The target was a PIN domain-containing protein from Cyanophyceae.

Target sequence: MNPNRVVIDTNVFISALLNPLGTPKKVINIAVSQFTILQSEATYQELATRISKKKFDKYLEKDDRLDFLSSLKNRSLFVDILHETRVCSDLDDNKFLELAVSGMAQYIITGDKDLLILNTYQGIPIITPAEFLAIF

Starting antibody Fv, numbered sequentially along each chain: VH: QLQLQESGPGLVKPSETLTLTCTVSGGSISSEKSPLVWIRQPPGKGLEWIGHIYNNGNANYNPSLKSRVTVSVDTSKNQFSLKLNSVAATDTALYYCARAIYDDNNQLKMIWGQGTLVTVSS VL: QSALTQPASVSGSPGQSITISCTGTSSDVRRYLSISWYQQHPGKAPELMIYKLFVRPSGVSDRFSGSKSGNTASLTISGLQAEDEADYYCSSVDSSDNTVFGGGTKLTVL

Backbone model:
Amino acid sequence: MNPNRVVIDTNVFISALLNPLGTPKKVINIAVSQFTILQSEATYQELATRISKKKFDKYLEKDDRLDFLSSLKNRSLFVDILHETRVCSDLDDNKFLELAVSGMAQYIITGDKDLLILNTYQGIPIITPAEFLAIF
Amino acid sequence: QLQLQESGPGLVKPSETLTLTCTVSGGSISSEKSPLVWIRQPPGKGLEWIGHIYNNGNANYNPSLKSRVTVSVDTSKNQFSLKLNSVAATDTALYYCARAIYDDNNQLKMIWGQGTLVTVSS
Amino acid sequence: QSALTQPASVSGSPGQSITISCTGTSSDVRRYLSISWYQQHPGKAPELMIYKLFVRPSGVSDRFSGSKSGNTASLTISGLQAEDEADYYCSSVDSSDNTVFGGGTKLTVL
């Protein structure tokens, strides 16, 4: 097992794309170089769907968004989800908890307060991009 | 202001069941996602985590107490409760309820009740 | 990990830096950031001082810092003040989300 596995919330990926000098982008750069990014079909499809919306056309070229998705798919470890969990009331957020447990993640990196308030989940820390940078 | 207040008996006889209630005011149990926590502190001793429960009813318990403890939530009364079966003198403690919230700076803050002393004695 | 060991007491003079240790923390990468520190004044509920090993909540002085080396986590208080006199507890969370507290350390400001 690779001990350096991480789950990254969809909004962190999107923020990294929208602000190449921001904290989320710095996190993605470290994650790509020093960690294994986990994905499930559900988390990848959520990112693909959200980044493809027309509202991003004025901020990001379509080819750049497609290149990002293709690169992420090739670099990520895809994990089959064994069980659904309903710790949070927002079902979209449960897919990241399921992925982290099924993939034995070291961290869940998110800005989502509903996930962050859990603090840990099955011993897996839930931290902000800024907290991740403070470690690495 | 979110506030937590423990209530329940101050004296319980050995072998009986201790029931404590934590009442939430200044906010709603169901509006927060954080677990609702019970912690105790025997006189002159350290803190001991008893367990916690999420709004969906999922709970985790201290393994040393797991066979005797149940935590429950009643969102309609804005309360959550602790039941501890078969109490003994070693269950004498100051009992706290607590809950984490995020403040305006996205930093974790723990809100605690004032604590209630429970004595187990004949 | 089921037990965290702290010294029973630590003392220091105003203005000094002191460190409180918490030994028995796990080397498991999933538990590395599960460490918290609490301050408790007599007759009061505990207060969270540090979480996720080194994060300070709002309102906690930057004189408080957390660190870890090997199986030992540490709380460091610089510029010691009389109000820092209290009991201090470390805690961690295991892979089953069970919380474990250390036995506590009484800090005396001389």

All structures and binding effects described here were inferred by computation, not observed.

The first step was light p.Leu33Tyr, in CDR-L1, where the leucine lay against target Tyr107, Ile127 and Ile135. All told, the variant was predicted to bind far more weakly, and the starting design remained the template. It could not be placed reliably on the target. This hydrophobic patch may have had no room for a larger ring with a polar tip.

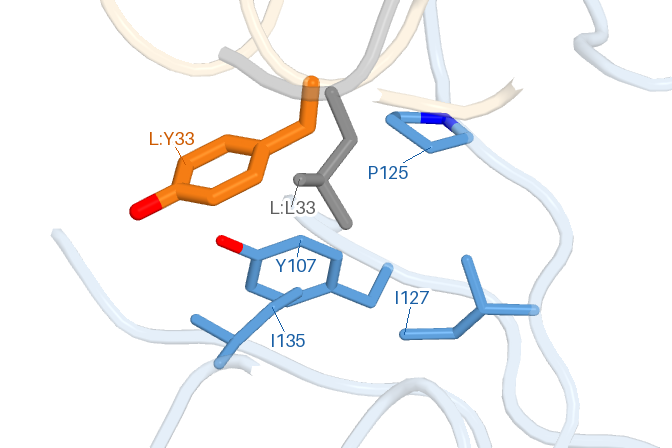
Light p.Leu33Tyr with target Tyr107, Pro125, Ile127 and Ile135, showing the old side chain in gray, the new in orange and target residues in blue. Dashes in these pictures mark polar contacts in a single prediction; the text goes by what most predictions agree on, which may be fewer bonds.

Next came light p.Val29Gln + p.Ser34Glu. Val29 had rested on target Gln106, while Ser34 had grazed target Thr120. The pair severely compromised predicted affinity and was dropped. No dependable bound structure emerged. A partly buried charge at position 34 was one possible cause, but neither mutation was tested alone.

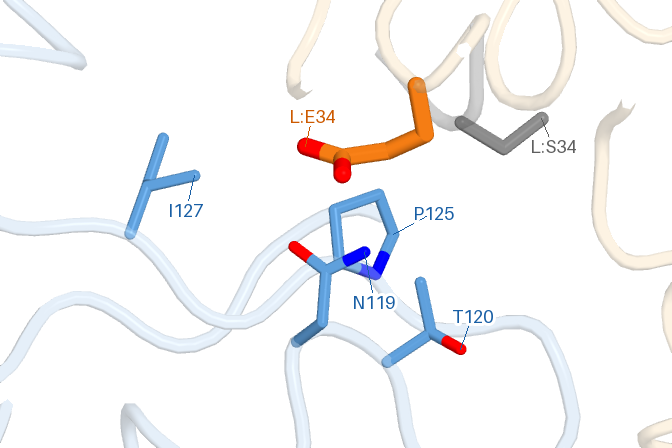
Light p.Ser34Glu with target Asn119, Thr120, Pro125 and Ile127.

Light p.Arg30Val + p.Ser95Leu replaced an arginine lying against target Gln106 and a CDR-L3 serine at the fringe of target Gln122 and Gly123. The variant performed far worse than the template in the predictions and was discarded. Its binding position was uncertain, leaving no contacts to explain the loss.

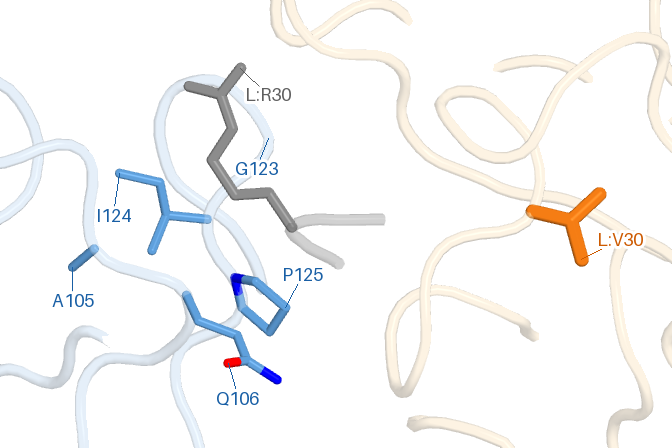
Light p.Arg30Val, overlaid on the template's pose, with target Ala105, Gln106 and Gly123.

In heavy p.Asn106Asp + light p.Arg31Leu, the original CDR-H3 asparagine had hydrogen-bonded to target Lys113, and the arginine had brushed target Gly123. The mutations kept computed affinity about the same and were not adopted. Heavy Asp106 formed a salt bridge with Lys113, light Leu31 found no lasting contact, and light Val29 left target Gln106. An exposed ion pair may have been worth little more than the hydrogen bond it replaced.

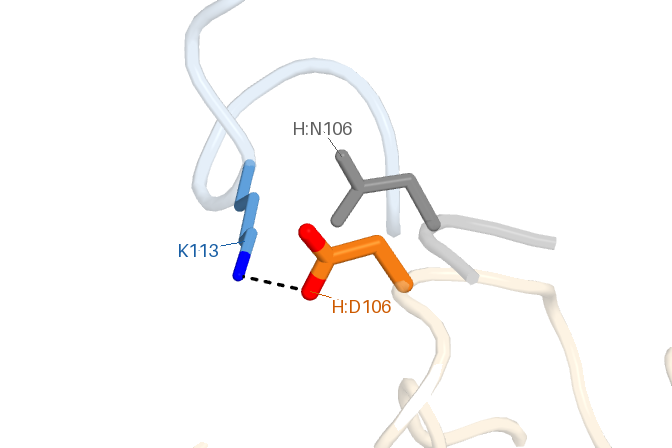
Heavy p.Asn106Asp with target Lys113.

Light p.Phe54Met removed a CDR-L2 ring that had sat on target Ala134 and Ile135. Overall, the variant was expected to bind much as before, and the template stood. The methionine made no stable contact, and light Val29 again lost target Gln106, suggesting that neither interaction contributed much.

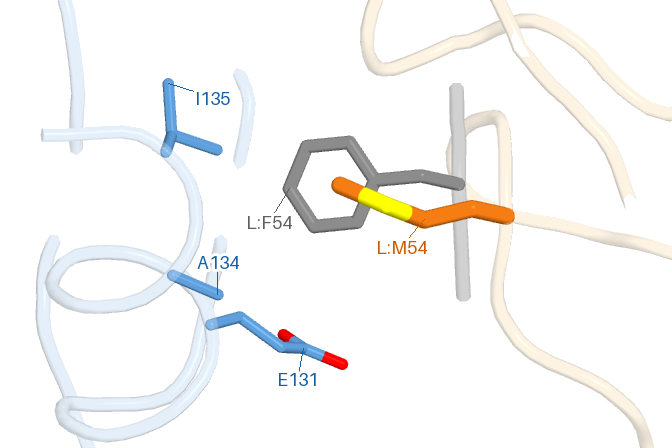
Light p.Phe54Met with target Glu131, Ala134 and Ile135.

Heavy p.Asn56Gly changed a CDR-H2 residue that had only skimmed target Arg86 and Val87. The mutation greatly boosted predicted affinity, and this variant became the template. Heavy Gly56 and Gly57 now made backbone-to-backbone hydrogen bonds with target Val87 and Arg86, respectively. Heavy Asn55 gained a hydrogen bond to target Ser89, and heavy Tyr54 reached target Tyr121. Glycine, which lacks a side chain and allows unusual backbone angles, probably let the loops approach closely enough to pair. That apparently outweighed the contacts that light Val29, Leu33 and Phe54 lost with target Gln106, Ile127 and Ala134, respectively.

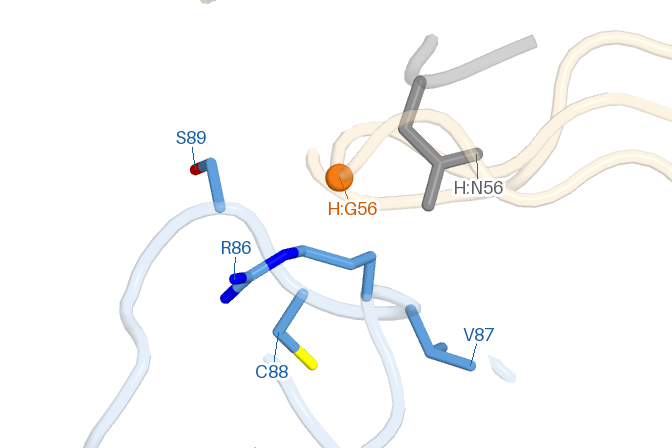
Heavy p.Asn56Gly with target Arg86, Val87, Cys88 and Ser89.

The following step was heavy p.Asn55Ser. Besides bonding to target Ser89, the asparagine had paired its backbone with that of target Val87. In the model, the variant performed on par with the template and was not kept. Serine preserved the pairing and hydrogen-bonded to the main chain of both residues, while heavy Pro35 met target Leu118 and light Arg30 met target Ala105. Either small polar side chain seemed adequate.

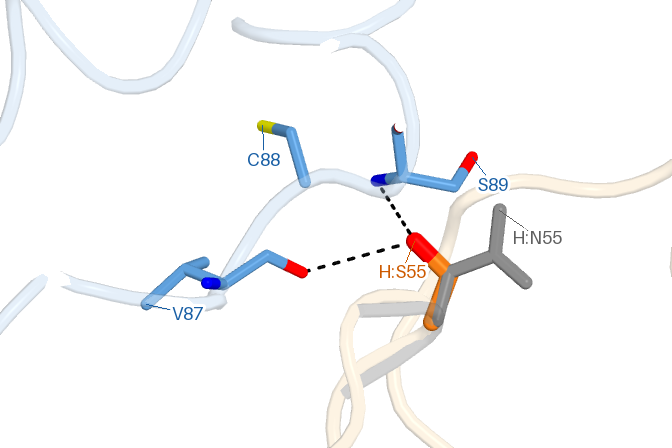
Heavy p.Asn55Ser with target Val87, Cys88 and Ser89.

Heavy p.Asn58Thr + light p.Arg31Gly followed. The asparagine had hydrogen-bonded to target Thr85 and lain against target Arg86, backbone bonded to backbone. In this template, the light arginine had bonded to the main chain of target Gln122 and touched Gly123. The pair left predicted affinity essentially unchanged and was set aside. Heavy Thr58 held the Arg86 backbone but lost Thr85, light Gly31 had no persistent contact, and light Leu33 regained target Ile127. The light arginine again appeared dispensable.

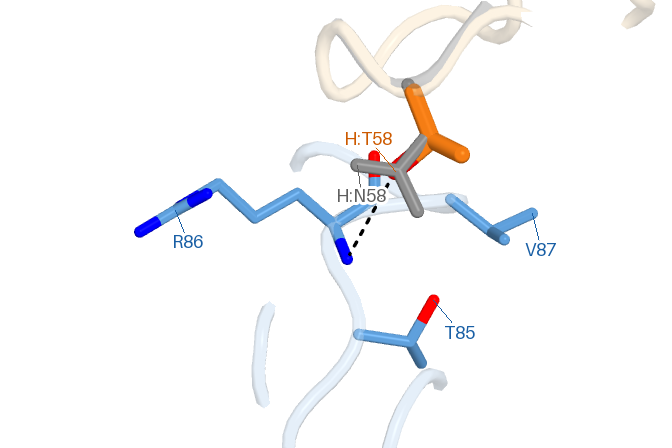
Heavy p.Asn58Thr with target Thr85, Arg86 and Val87.

Heavy p.Asn55Ser + p.Asn58Glu then replaced both asparagines, the first bonded to target Val87 and Ser89, the second to target Thr85 and Arg86. All told, the variant was predicted to bind more strongly, and both mutations entered the template. Ser55 bonded to the main chain of target Val87 and Ser89. Glu58 gave up target Thr85 but kept the Arg86 contacts, leaned on Val87 and hydrogen-bonded to Tyr121. Since Ser55 alone had been neutral, glutamate's longer reach was the likelier explanation, although it may have needed the serine.

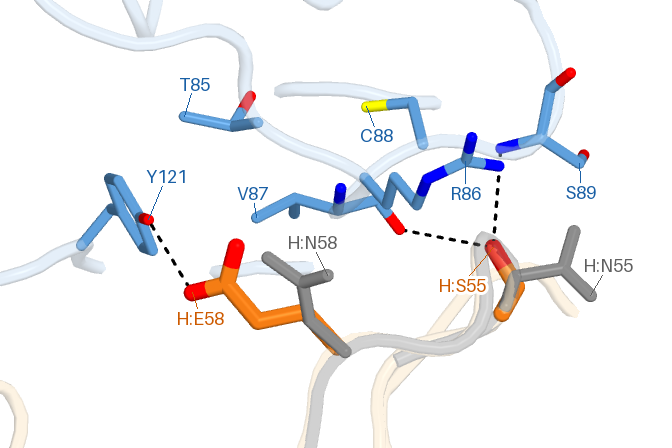
Heavy p.Asn55Ser + p.Asn58Glu with target Thr85 through Ser89 and Tyr121.

In CDR-H3, heavy p.Ala100Lys + p.Asn106Asp altered an alanine just within reach of target Ile117 and the asparagine bonded to target Lys113. The mutations compromised modelled affinity and were rejected. Heavy Lys100 pressed on Ile117, and Asp106 formed its salt bridge. Light Val29 and Asp97 gained contacts, but heavy Tyr102 lost target Leu116, light Lys52 lost target Ile127, and light Val93 lost target Thr120. The aspartate had been tolerated earlier, so suspicion fell on the bulky lysine.

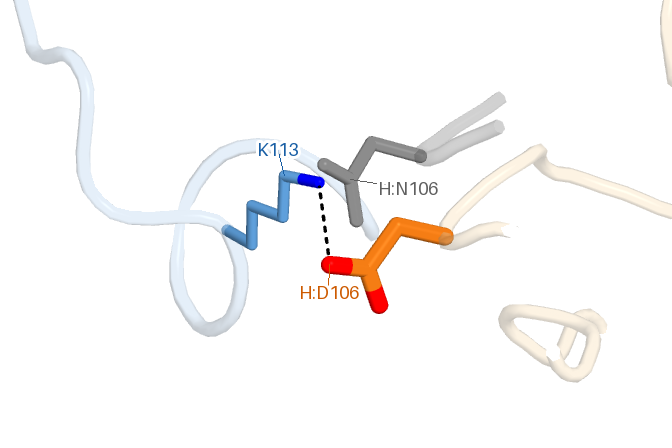
Heavy p.Asn106Asp with target Lys113, the template overlaid on the variant's pose.

Heavy p.Ser34Gly + light p.Asp97Gly removed a side chain from each of CDR-H1 and CDR-L3. The serine had rested on target Ile117, while the aspartate had lain against target Tyr121 and Gln122 and bonded to the latter's backbone. The variant was predicted to perform worse than the template, which was retained. Only glancing contacts with Ile117 and Gln122 remained at these positions, though heavy Ala100 settled against Ile117. Lost packing, lost hydrogen bonding or looser loops could each have contributed, and the mutations' effects could not be separated.

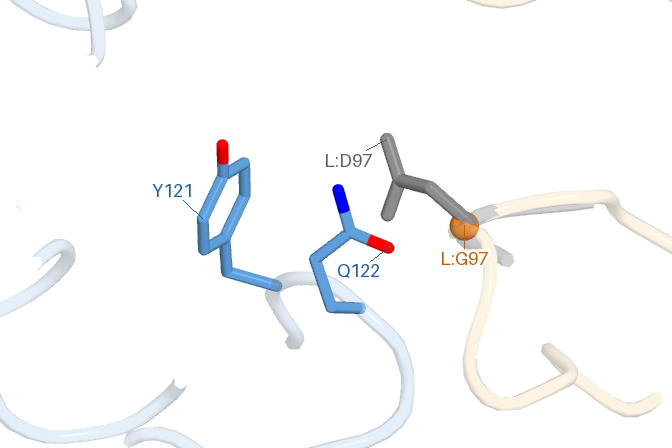
Light p.Asp97Gly with target Tyr121 and Gln122.

Heavy p.Asn106Asp + light p.Val55Lys changed the partner of target Lys113 along with a CDR-L2 valine that had scarcely reached target Glu131. Expected affinity stayed about level, and neither mutation was carried forward. Both new residues formed salt bridges with those neighbours, while heavy Tyr102 lost target Leu116. The cost of stripping water from the charges may have cancelled their attraction.

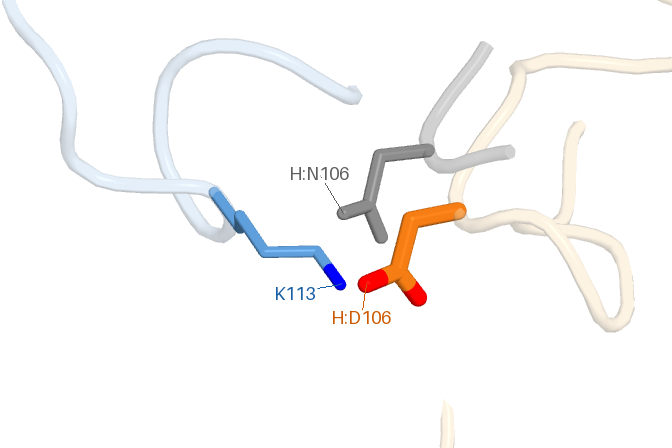
Heavy p.Asn106Asp beside target Lys113.

Heavy p.Ala100Lys was then tried alone, again replacing the alanine at the edge of target Ile117. The variant was computed to bind more weakly and was dropped. Lysine lay against Ile117 and light Asp97 bonded to the backbone of target Gly123, but heavy Tyr102 lost target Leu116, and light Val93 lost target Thr120 and Gly123. This isolated the lysine as unfavorable, probably because its length or charge disturbed the surrounding fit.

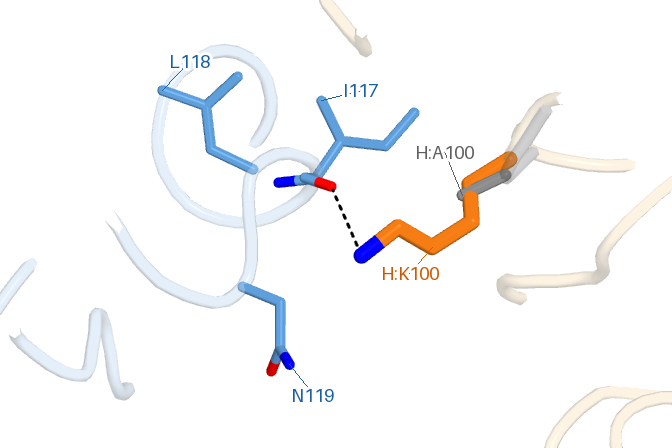
Heavy p.Ala100Lys with target Ile117, Leu118 and Asn119.

Heavy p.Tyr54Thr + p.Asn106Val replaced the ring nestled among target Val87, Leu118 and Tyr121, together with the asparagine bonded to target Lys113. The mutations sharply reduced predicted affinity, and the template stayed. The complex could not be modelled with confidence. Threonine was plausibly too short to fill the tyrosine's place, but valine's inability to hydrogen-bond through its side chain could also have mattered.

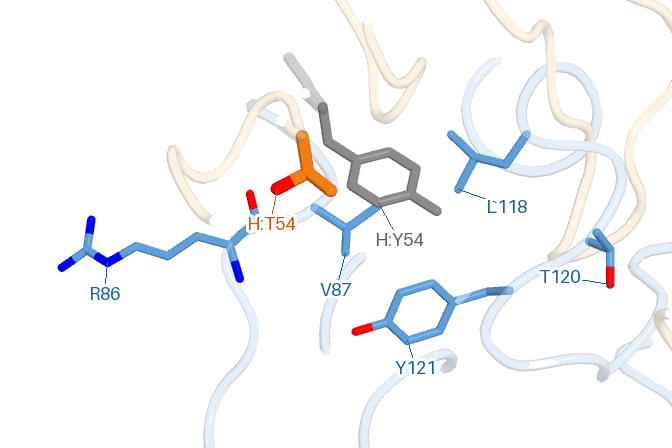
Heavy p.Tyr54Thr, overlaid on the template's pose, with target Val87, Leu118 and Tyr121.

Heavy p.Ile101Val shortened a CDR-H3 residue in marginal contact with target Ile117. Predicted performance was on par with the template, and the mutation was not adopted. Valine touched Ile117 just as lightly, so the missing carbon had probably done little for binding.

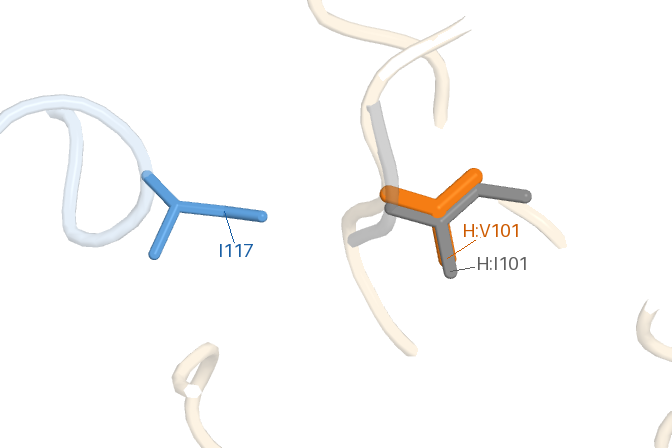
Heavy p.Ile101Val with target Ile117.

The best design overall carried heavy p.Asn55Ser + p.Asn56Gly + p.Asn58Glu, with the light chain unchanged. It was predicted to bind far better than the starting design, with moderate confidence in the modelled interface.

Final sequence: VH: QLQLQESGPGLVKPSETLTLTCTVSGGSISSEKSPLVWIRQPPGKGLEWIGHIYSGGEANYNPSLKSRVTVSVDTSKNQFSLKLNSVAATDTALYYCARAIYDDNNQLKMIWGQGTLVTVSS VL: QSALTQPASVSGSPGQSITISCTGTSSDVRRYLSISWYQQHPGKAPELMIYKLFVRPSGVSDRFSGSKSGNTASLTISGLQAEDEADYYCSSVDSSDNTVFGGGTKLTVL

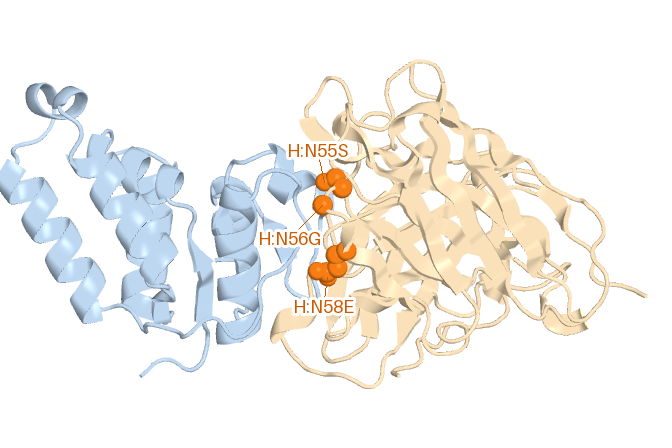
The whole final complex, with the target in pale blue, the binder in pale orange and side chains that differ from the start as orange spheres.

Above all, the predictions favored a CDR-H2 that paired its backbone with target Arg86 and Val87. That meant glycine at heavy 56, a small polar residue at heavy 55, and glutamate at heavy 58 reaching target Tyr121, the last tested only alongside Ser55. They also favored keeping leucine over tyrosine at light 33, against target Tyr107 and Ile135, and alanine over lysine at heavy 100, near where heavy Tyr102 and Leu108 covered target Ile117. Light Lys52 bridged to target Glu131 but was never varied.

Evidence from paired mutations, which was less specific, supported retaining the aromatic heavy Tyr54, the small heavy Ser34, a hydrogen-bonding residue at heavy 106, and light Val29, Arg30, Ser34, Ser95 and Asp97. The predictions argued against crowding the light chain's contact surface or trimming side chains to glycine where they supplied the packing around target Ile117 and Tyr121, and they showed no reward for extra salt bridges to target Lys113 or Glu131.